Interviewer: What chemical problem does this site pose for a binder?

Designer: The target, the Streptococcus UPF0342 protein NCTC8184_01019, presents a mostly helical surface where methionines and phenylalanines lie among glutamines and charged side chains. A nanobody has to cover the greasy parts without burying polar groups that then lack a partner. The structures and binding effects here, however plausible, are computed rather than measured.

Interviewer: The target sequence is: MANVYDLANELERAVRALPEYQAVLTAKAAIENDADAQVLWQDFLATQSKVQEMMQSGQMPSQEEQDEMSKLGEKIESNDLLKVYFDQQQRLSVYMSDIEKIVFAPMQDLM

The starting nanobody is: EVQLVESGGGLVQPGGSLRLSCAASGFKYPPYYASWVRQAPGKGLEWIGRINSDGSTSYNPSLQSLVTISRDNSKNTLYLQMNSLRAEDTATYYCARSLSYNGFFDYWGQGTTVTVSS

Here is the predicted structure of the unmutated complex.
């Protein structure tokens, strides 16, 4: 009988094998091979890290920071390669949301 | 300009229910994720859940049975339904949007305060 960690590793491999997961990998590779898209991608990653730090510290971003983030968002929306990446991410997230519900169902019994 | 305005906060007794609203304007394509986040007095930010561009939802597992997120596209408004409220649910509640389900919240509302008290 497999222990819980063995099952979790099998799930991780199964997720990596999903066509939806592979589509995100393909989109990411396309970004990595395009100089303009790579610049926007690096700006996106830096901004995401900044937001994560703010949330961990309980700080709200200033209006100026929000405006800067929104301008970056507009640039991302206008780049076809990044649009494909985020569209494929959305498709994968639906699948991941279903998995999350299954995995976390036992926790609802303890509330 | 993009604006998110929360409303519906106030004083509620323990065990009560409350529905918060987030009116959005100035949205641009592609579709964004929308999230609810709260901050109890003296504590950090706690993510409550999100609604995706297709209407599907994901929740903080510890809050999943207490909350429901929905959206009315005709009013461009996000909702947070909270039930069986407890004193520990006292907090300022914010809505935020993002391009990614993992973060990158680029706009936040000003917040609406919920106080759960006898």
């Amino acid at each position: 009988m497999a222990n819980v960690y063995d099952l979790a590793n099998e799930l991780e491999r199964a997720v990596r094998a999903l066509p939806e997961y592979q589509a995100v990998l393909t989109a990411k590779a396309a970004i990595e091979n395009d100089a303009d898209a790579q610049v926007l991608w690096q700006d996106f990653l830096a901004t995401q890290s900044k937001v994560q730090e703010m949330m961990q510290s309980g700080q709200m971003p200033s209006q100026e920071e929000q405006d800067e983030m929104s301008k970056l968002g507009e640039k991302i929306e206008s780049n076809d390669l990044l649009k494909v990446y985020f569209d494929q991410q959305q498709r994968l997230s639906v699948y991941m949301s279903d998995i999350e519900k299954i995995v976390f169902a036992p926790m609802q019994d303890l509330m | 300009e993009v604006q998110l305005v929360e409303s519906g906060g106030g004083l509620v007794q323990p065990g009560g229910s409350l529905r918060l609203s987030c009116a959005a304007s100035g949205f641009k394509y592609p579709p964004y994720y929308a999230s609810w986040v709260r901050q109890a007095p003296g504590k950090g930010l706690e993510w409550i859940g999100r609604i995706n561009s297709d209407g599907s939802t994901s929740y903080n597992p510890s809050l999943q049975s207490l909350v429901t997120i929905s959206r009315d596209n005709s009013k461009n408004t996000l909702y947070l339904q909270m039930n069986s409220l407890r004193a520990e649910d006292t907090a300022t509640y914010y809505c935020a949007r993002s391009l990614s389900y993992n973060g990158f919240f680029d706009y936040w509302g000003q917040g609406t305060t919920v106080t759960v008290s006898s």

Numbering runs sequentially along each chain, with no antibody scheme. Each trial edits the best design so far, the parent. Can S58N be regarded as beneficial for engaging the target?

Designer: No, it is predicted to be inconsequential. The binder's Ser58, in CDR2, trades a hydroxyl for an amide. Neither version settles into a reliable position on the target, so there are no contacts to compare, and the parent stays.

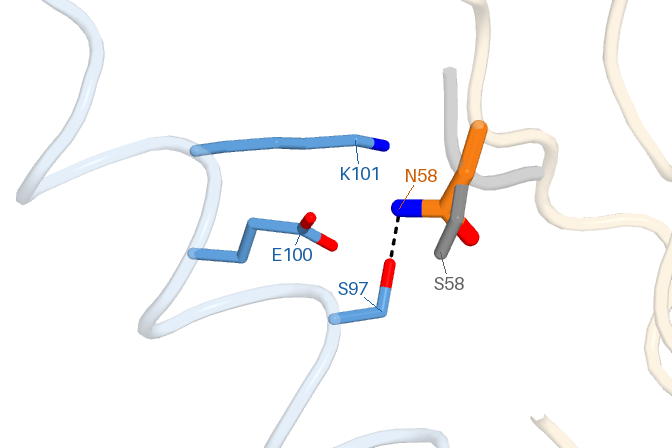
S58N near target Ser97, Glu100 and Lys101, with the old side chain gray, the new one orange and target residues blue. Each close-up shows one of several predicted models, with close polar atoms joined by dashes; the description keeps to bonds found in a majority of the models.

Interviewer: Can I order F105I without worrying about losing binding?

Designer: No, predicted binding drops. This CDR3 position exchanges a flat aromatic ring for a branched aliphatic chain. With the complex still uncertain, no contact explains the loss. Phe105 remains.

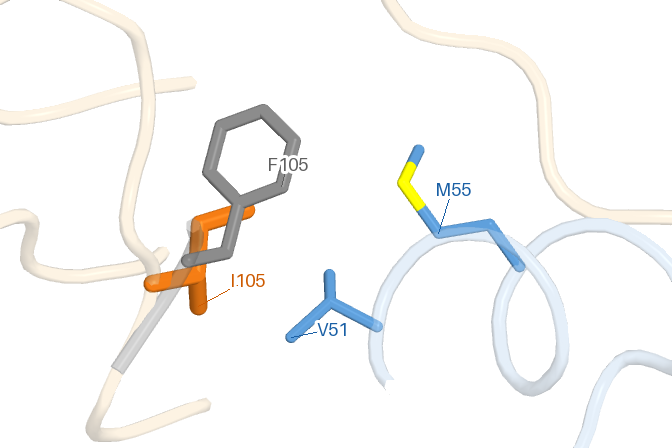
F105I beside target Val51 and Met55.

Interviewer: Is F105Y favourable or unfavourable for binding?

Designer: Favourable, by prediction. The nanobody now takes up a credible position, with its Tyr105 against target Met55. Aromatic rings pair well with methionine, and the added hydroxyl may suit a partly exposed spot, though it shows no hydrogen bond to the target. This becomes the parent.

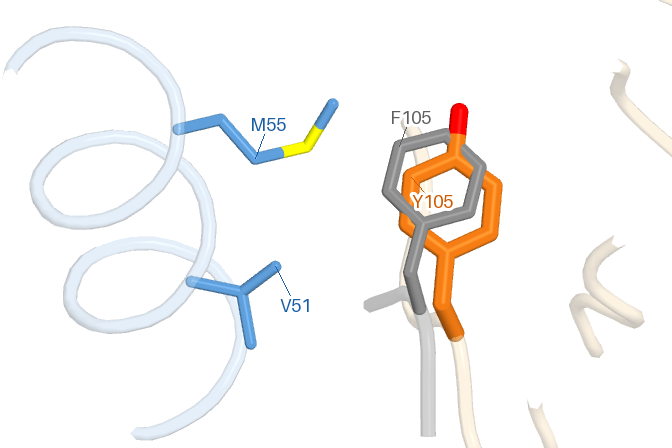
F105Y beside target Val51 and Met55.

Interviewer: After Y105R, does the binder attach better than before?

Designer: No, it is expected to attach less well. The ring that lies on target Met55 is gone, and the placement becomes uncertain again. A flexible, charged chain is probably a poor substitute on that nonpolar surface, so Tyr105 stays.

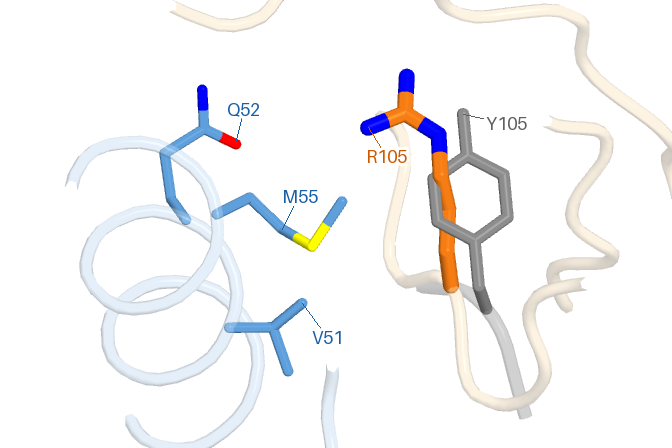
Y105R with target Val51, Gln52 and Met55.

Interviewer: Is the Y101S variant going to bind worse?

Designer: Yes, worse in the prediction. The parent's Tyr101, in CDR3, rests on target Ser93 and hydrogen-bonds through its backbone to target Gln89. Serine could make that backbone bond too, yet no dependable complex emerges, which suggests that side-chain bulk matters. The edit is dropped.

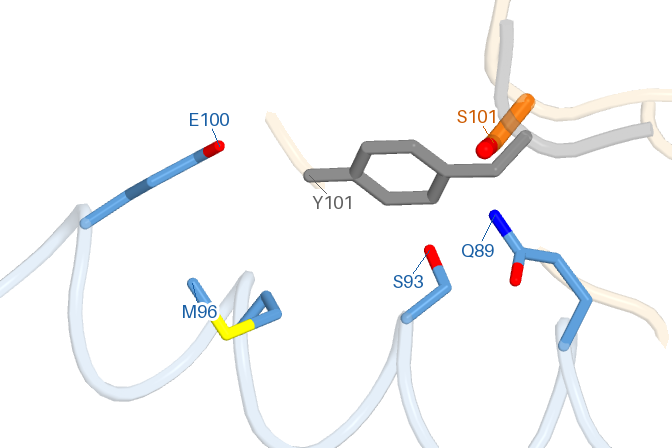
Y101S with target Gln89, Ser93, Met96 and Glu100.

Interviewer: If N102S were built, would it beat the parent?

Designer: Probably not; its computed binding falls short. The binder's Asn102, also in CDR3, makes a backbone hydrogen bond to target Gln52, while the serine version cannot be placed reliably. A backbone contact doesn't explain that side-chain preference. The parent stands.

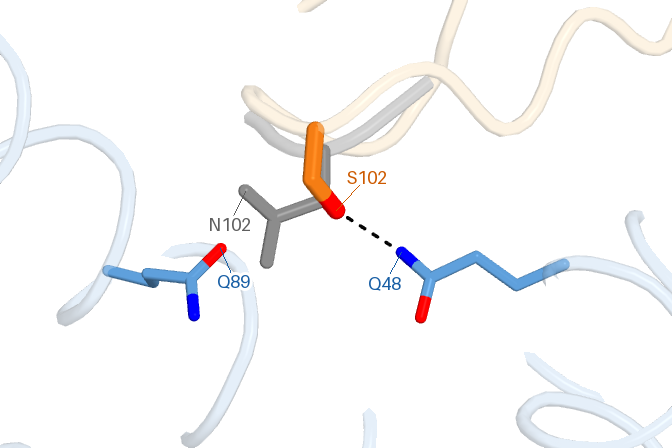
N102S near target Gln48 and Gln89.

Interviewer: Can F104S be considered beneficial?

Designer: No, it is predicted to be severely detrimental. In the parent, Phe104 of CDR3 nestles against target Phe44, Thr47 and Leu72. A small, polar serine would leave that largely hydrophobic patch unfilled, a likely reason the binding arrangement loses definition. Phe104 is kept.

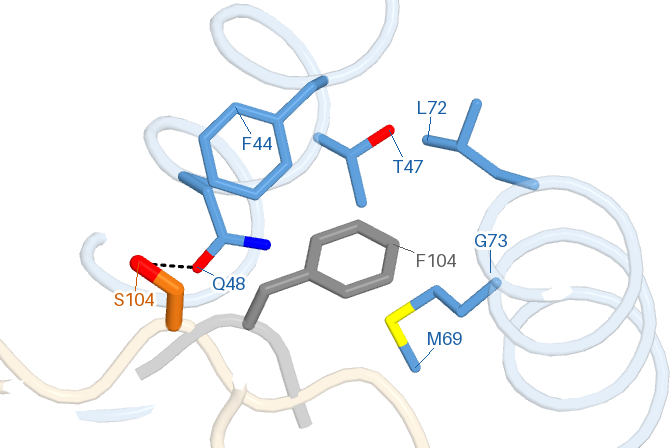
F104S among target Phe44, Thr47, Gln48, Met69, Leu72 and Gly73.

Interviewer: Could I order S100W without risking binding?

Designer: No, expect binding to fall. The binder's Ser100, in CDR3, fits against target Phe44 and Phe86 and hydrogen-bonds to target Gln48. Tryptophan might seem a match for those rings, but it removes the hydroxyl and may be too large. It yields no trustworthy complex and is discarded.

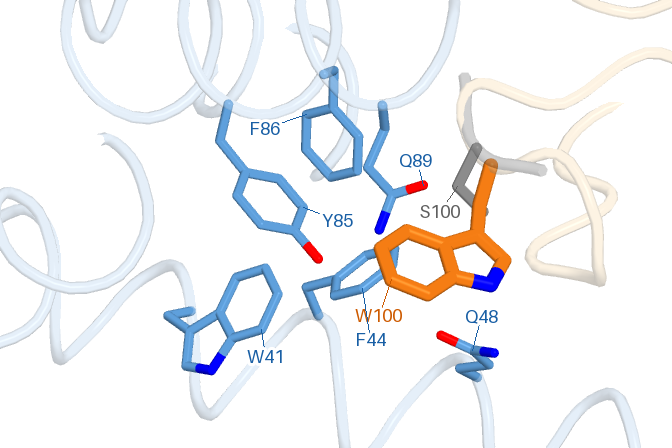
S100W among target Trp41, Phe44, Gln48, Tyr85, Phe86 and Gln89.

Interviewer: State whether G103S is favourable or unfavourable.

Designer: Unfavourable, as modelled. The parent's Gly103 only grazes target Gln48 and Val51, and with serine the placement is in doubt. Such light contacts explain little. Glycine may allow a bend in CDR3 that serine resists, and it stays.

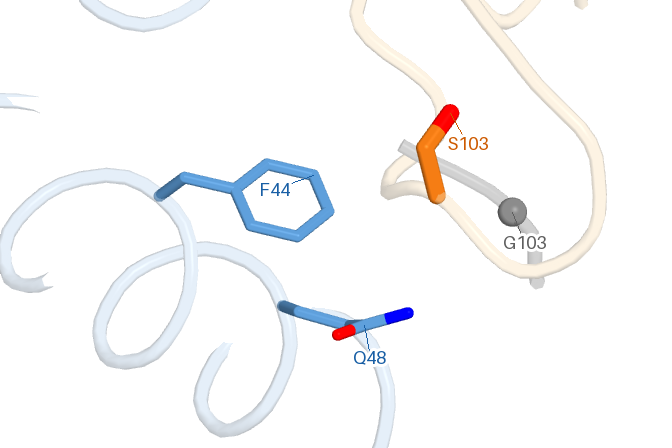
G103S near target Phe44 and Gln48.

Interviewer: Does the binder attach better after Y32R?

Designer: Yes, it is predicted to attach far better. Tyr32, in CDR1, touches and hydrogen-bonds to target Glu77. Arg32 forms salt bridges with both Glu77 and Asp87 of the target and lies along its Phe86 and Gln90. Pairing with those acids apparently outweighs having the target's positive Lys83 nearby.

Elsewhere, binder Tyr29 settles onto that lysine, and binder Asp106 no longer sits close to the like-charged Glu77. Hydrogen bonds from the binder's Pro31 backbone to target Gln90 and from its Gln64 to target Gln108 are lost. Y32R is carried forward.

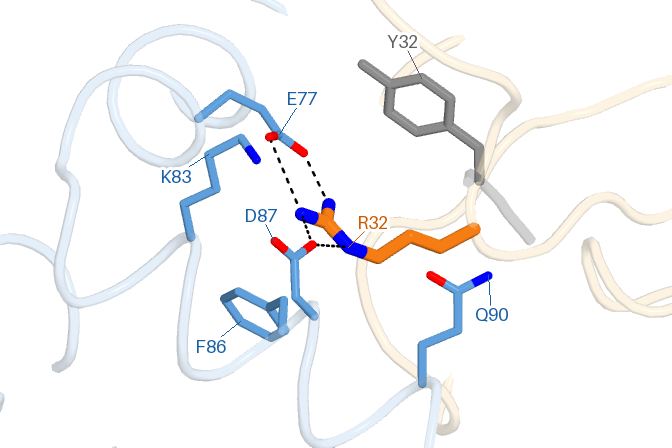
Y32R with target Glu77, Lys83, Phe86, Asp87 and Gln90.

Interviewer: Will the Y105L variant bind worse?

Designer: Yes, the prediction is worse. Leucine touches target Val51, whereas tyrosine covers target Met55. The binder's Tyr29 and Tyr107 also lose packing, and its Asn102 loses the backbone bond. Hydrophobicity alone seems insufficient here, so the parent keeps tyrosine.

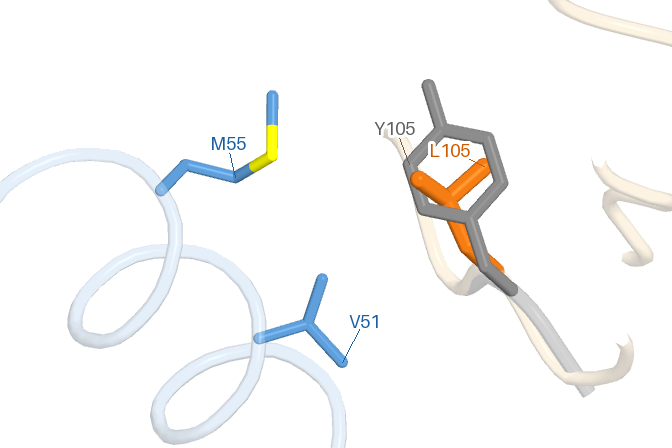
Y105L beside target Val51 and Met55.

Interviewer: Assuming F104L were built, would it outdo the parent?

Designer: Probably not; it is predicted to fall short. Leucine keeps target Phe44 and Thr47 and reaches Met69, but gives up Gln48 and Leu72. New hydrogen bonds from binder Asn52 and Thr57 to target Gln90 and Lys101, respectively, don't make up the difference. The broader ring probably fills this patch better, and it stays.

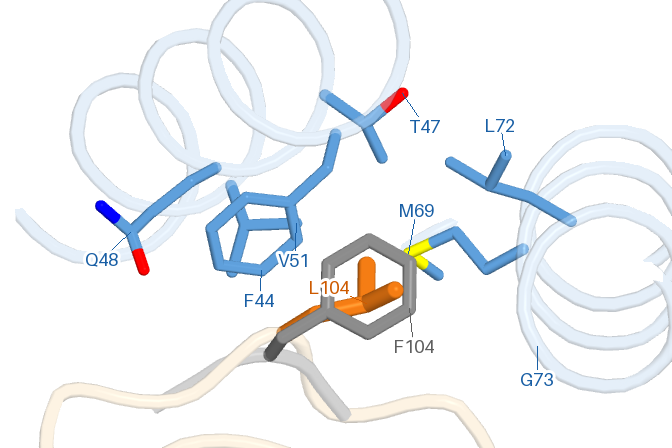
F104L among target Phe44, Thr47, Gln48, Met69 and Leu72.

Interviewer: Does P31D count as beneficial for engagement?

Designer: No, it is computed to be detrimental. Pro31, in CDR1, just brushes target Gln90, and aspartate gains a backbone hydrogen bond there. However, binder Arg32 loses its salt bridge to target Asp87 and its contact with target Phe86. An adjacent acid may distract the arginine, or removing proline may loosen the loop. Pro31 remains.

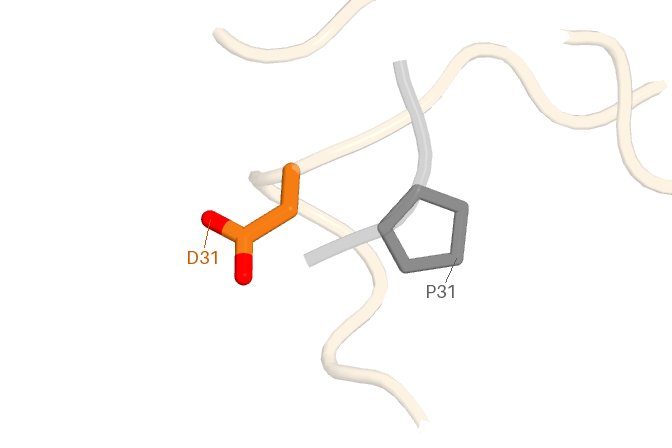
P31D, with no target residue close enough to be drawn.

Interviewer: Can I order Y107T without fear of losing binding?

Designer: Yes, predicted binding holds steady. Tyr107, in CDR3, leans on target Ser70 and hydrogen-bonds to target Glu74. Threonine makes no lasting contact, although binder Leu99 picks up target Gly73. The tyrosine's contacts look dispensable, but with no gain the parent is unchanged.

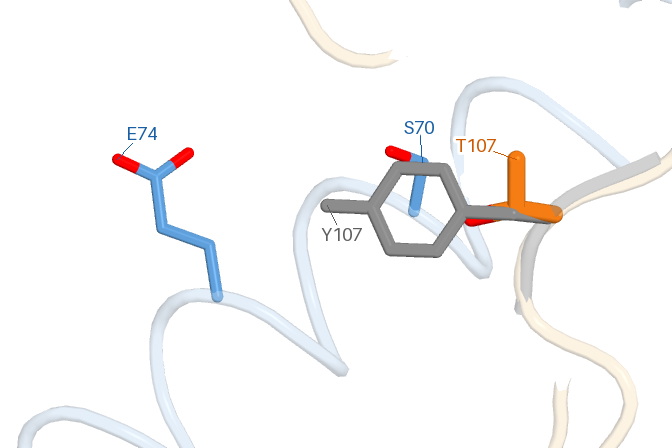
Y107T near target Ser70 and Glu74.

Interviewer: Would you call D54R favourable or unfavourable?

Designer: Neither; it looks neutral in the prediction. Asp54, in CDR2, touches target Val94, whereas arginine ends up near the target's Arg91, another positive charge. A new backbone bond from binder Ser53 to target Gln90 may offset that repulsion. Asp54 is retained.

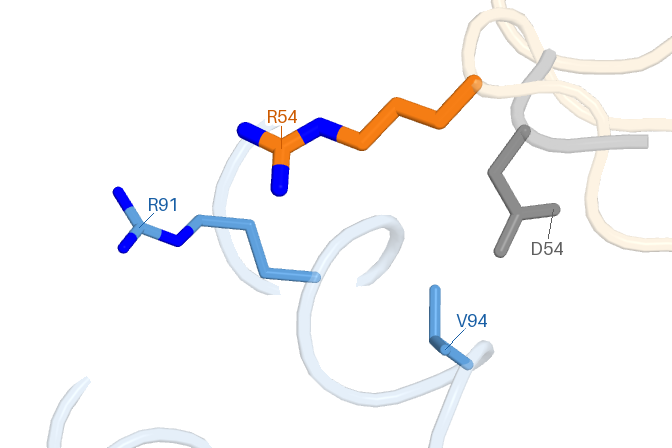
D54R near target Arg91 and Val94.

Interviewer: With Y107N, does the binder attach better?

Designer: No, it is expected to attach about as before. Asparagine only skims target Ser70 and lacks the bond to target Glu74. An exposed hydrogen bond often adds little because water can replace it, which would fit the threonine result too. The parent stays.

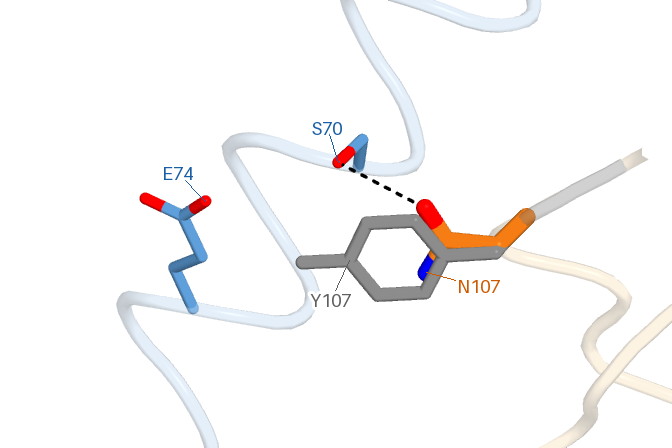
Y107N near target Ser70 and Glu74.

Interviewer: Is Y101L going to bind the target worse?

Designer: No, about equally, as modelled. Leucine preserves the backbone bond to target Gln89 and the packing against Gln89 and Ser93, while losing tyrosine's hydrogen bond to target Glu100. Set beside the serine result, this suggests that bulk matters more than the hydroxyl. Tyr101 remains in the parent.

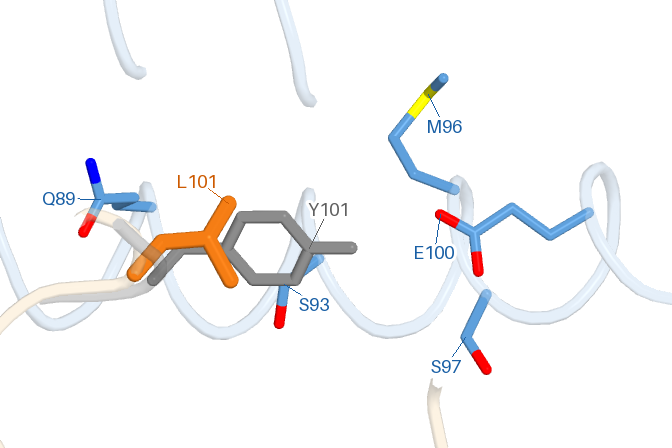
Y101L with target Gln89, Ser93, Met96, Ser97 and Glu100.

Interviewer: Would S53L, if built, beat the parent?

Designer: Most likely, yes; predicted binding improves. Ser53, in CDR2, hydrogen-bonds to target Gln90. Leucine lies against that residue instead, and binder Tyr33 gains a hydrogen bond to its backbone. Glutamine has a nonpolar stretch below its amide, and covering it may be worth more than the serine's bond. The edit is adopted.

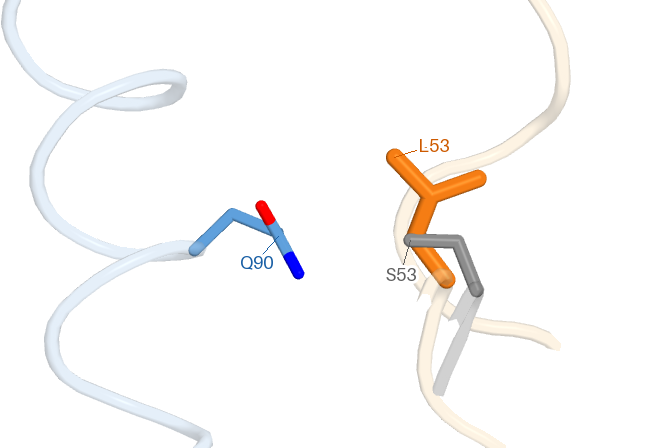
S53L beside target Gln90.

Interviewer: Can N102F be regarded as beneficial?

Designer: Yes, the predicted effect is beneficial, and it joins the parent. Phenylalanine keeps the backbone bond to target Gln52, while binder Arg50 and Thr57 gain hydrogen bonds to target Ser97 and Lys101, respectively. The ring shows no new contact of its own, so the cause is unclear. A larger residue may help seat CDR3, which would also fit serine's poorer result.

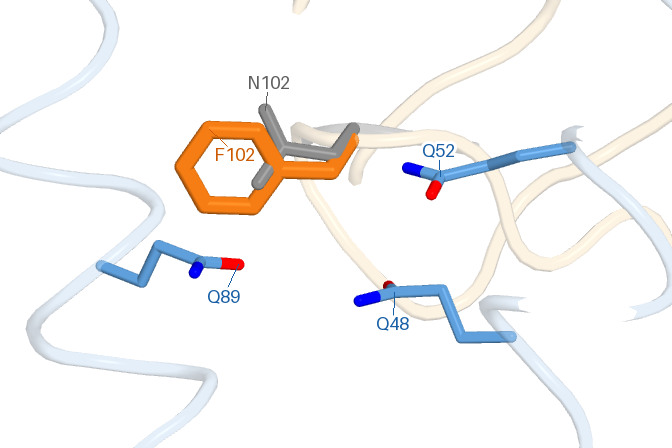
N102F near target Gln48, Gln52 and Gln89.

Interviewer: Which design comes out best overall?

Designer: The one carrying Y32R+S53L+N102F+F105Y. It is predicted to bind far better than the start, with a confidently modelled interface. Its sequence is: EVQLVESGGGLVQPGGSLRLSCAASGFKYPPRYASWVRQAPGKGLEWIGRINLDGSTSYNPSLQSLVTISRDNSKNTLYLQMNSLRAEDTATYYCARSLSYFGFYDYWGQGTTVTVSS

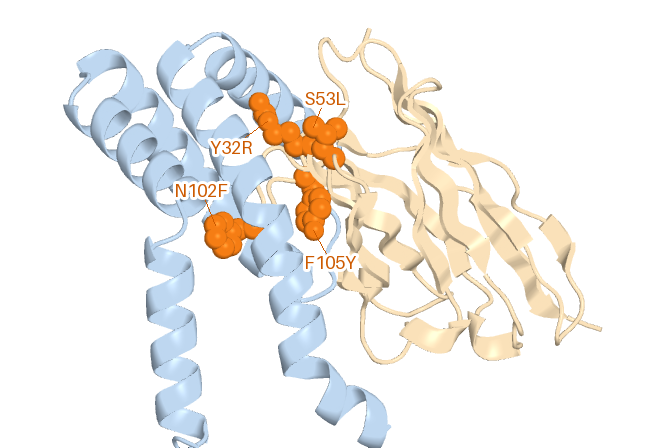
The final complex, with the target pale blue, the binder pale orange and side chains that differ from the start as orange spheres.

Interviewer: What does this target want from a binder?

Designer: The predictions favor an aromatic core in CDR3 alongside charge pairing in CDR1. The largest effects belong to binder Phe104, on the target's patch around Phe44 and Leu72, and binder Arg32, between target Glu77 and Asp87. Tyrosine is the best residue tried at binder position 105, against target Met55, which the nanobody's untested framework residues Val37, Leu45 and Trp108 also cover.

Around that core, the predictions favor a binder with small Ser100 and Gly103, a bulky tyrosine or leucine at 101, phenylalanine at 102 and leucine at 53. Positions 54 and 107 tolerate the replacements tried. They argue against removing the rings at 104 and 105, crowding position 100, shrinking 101 or 102 to serine, and replacing Pro31 with an acid next to the arginine.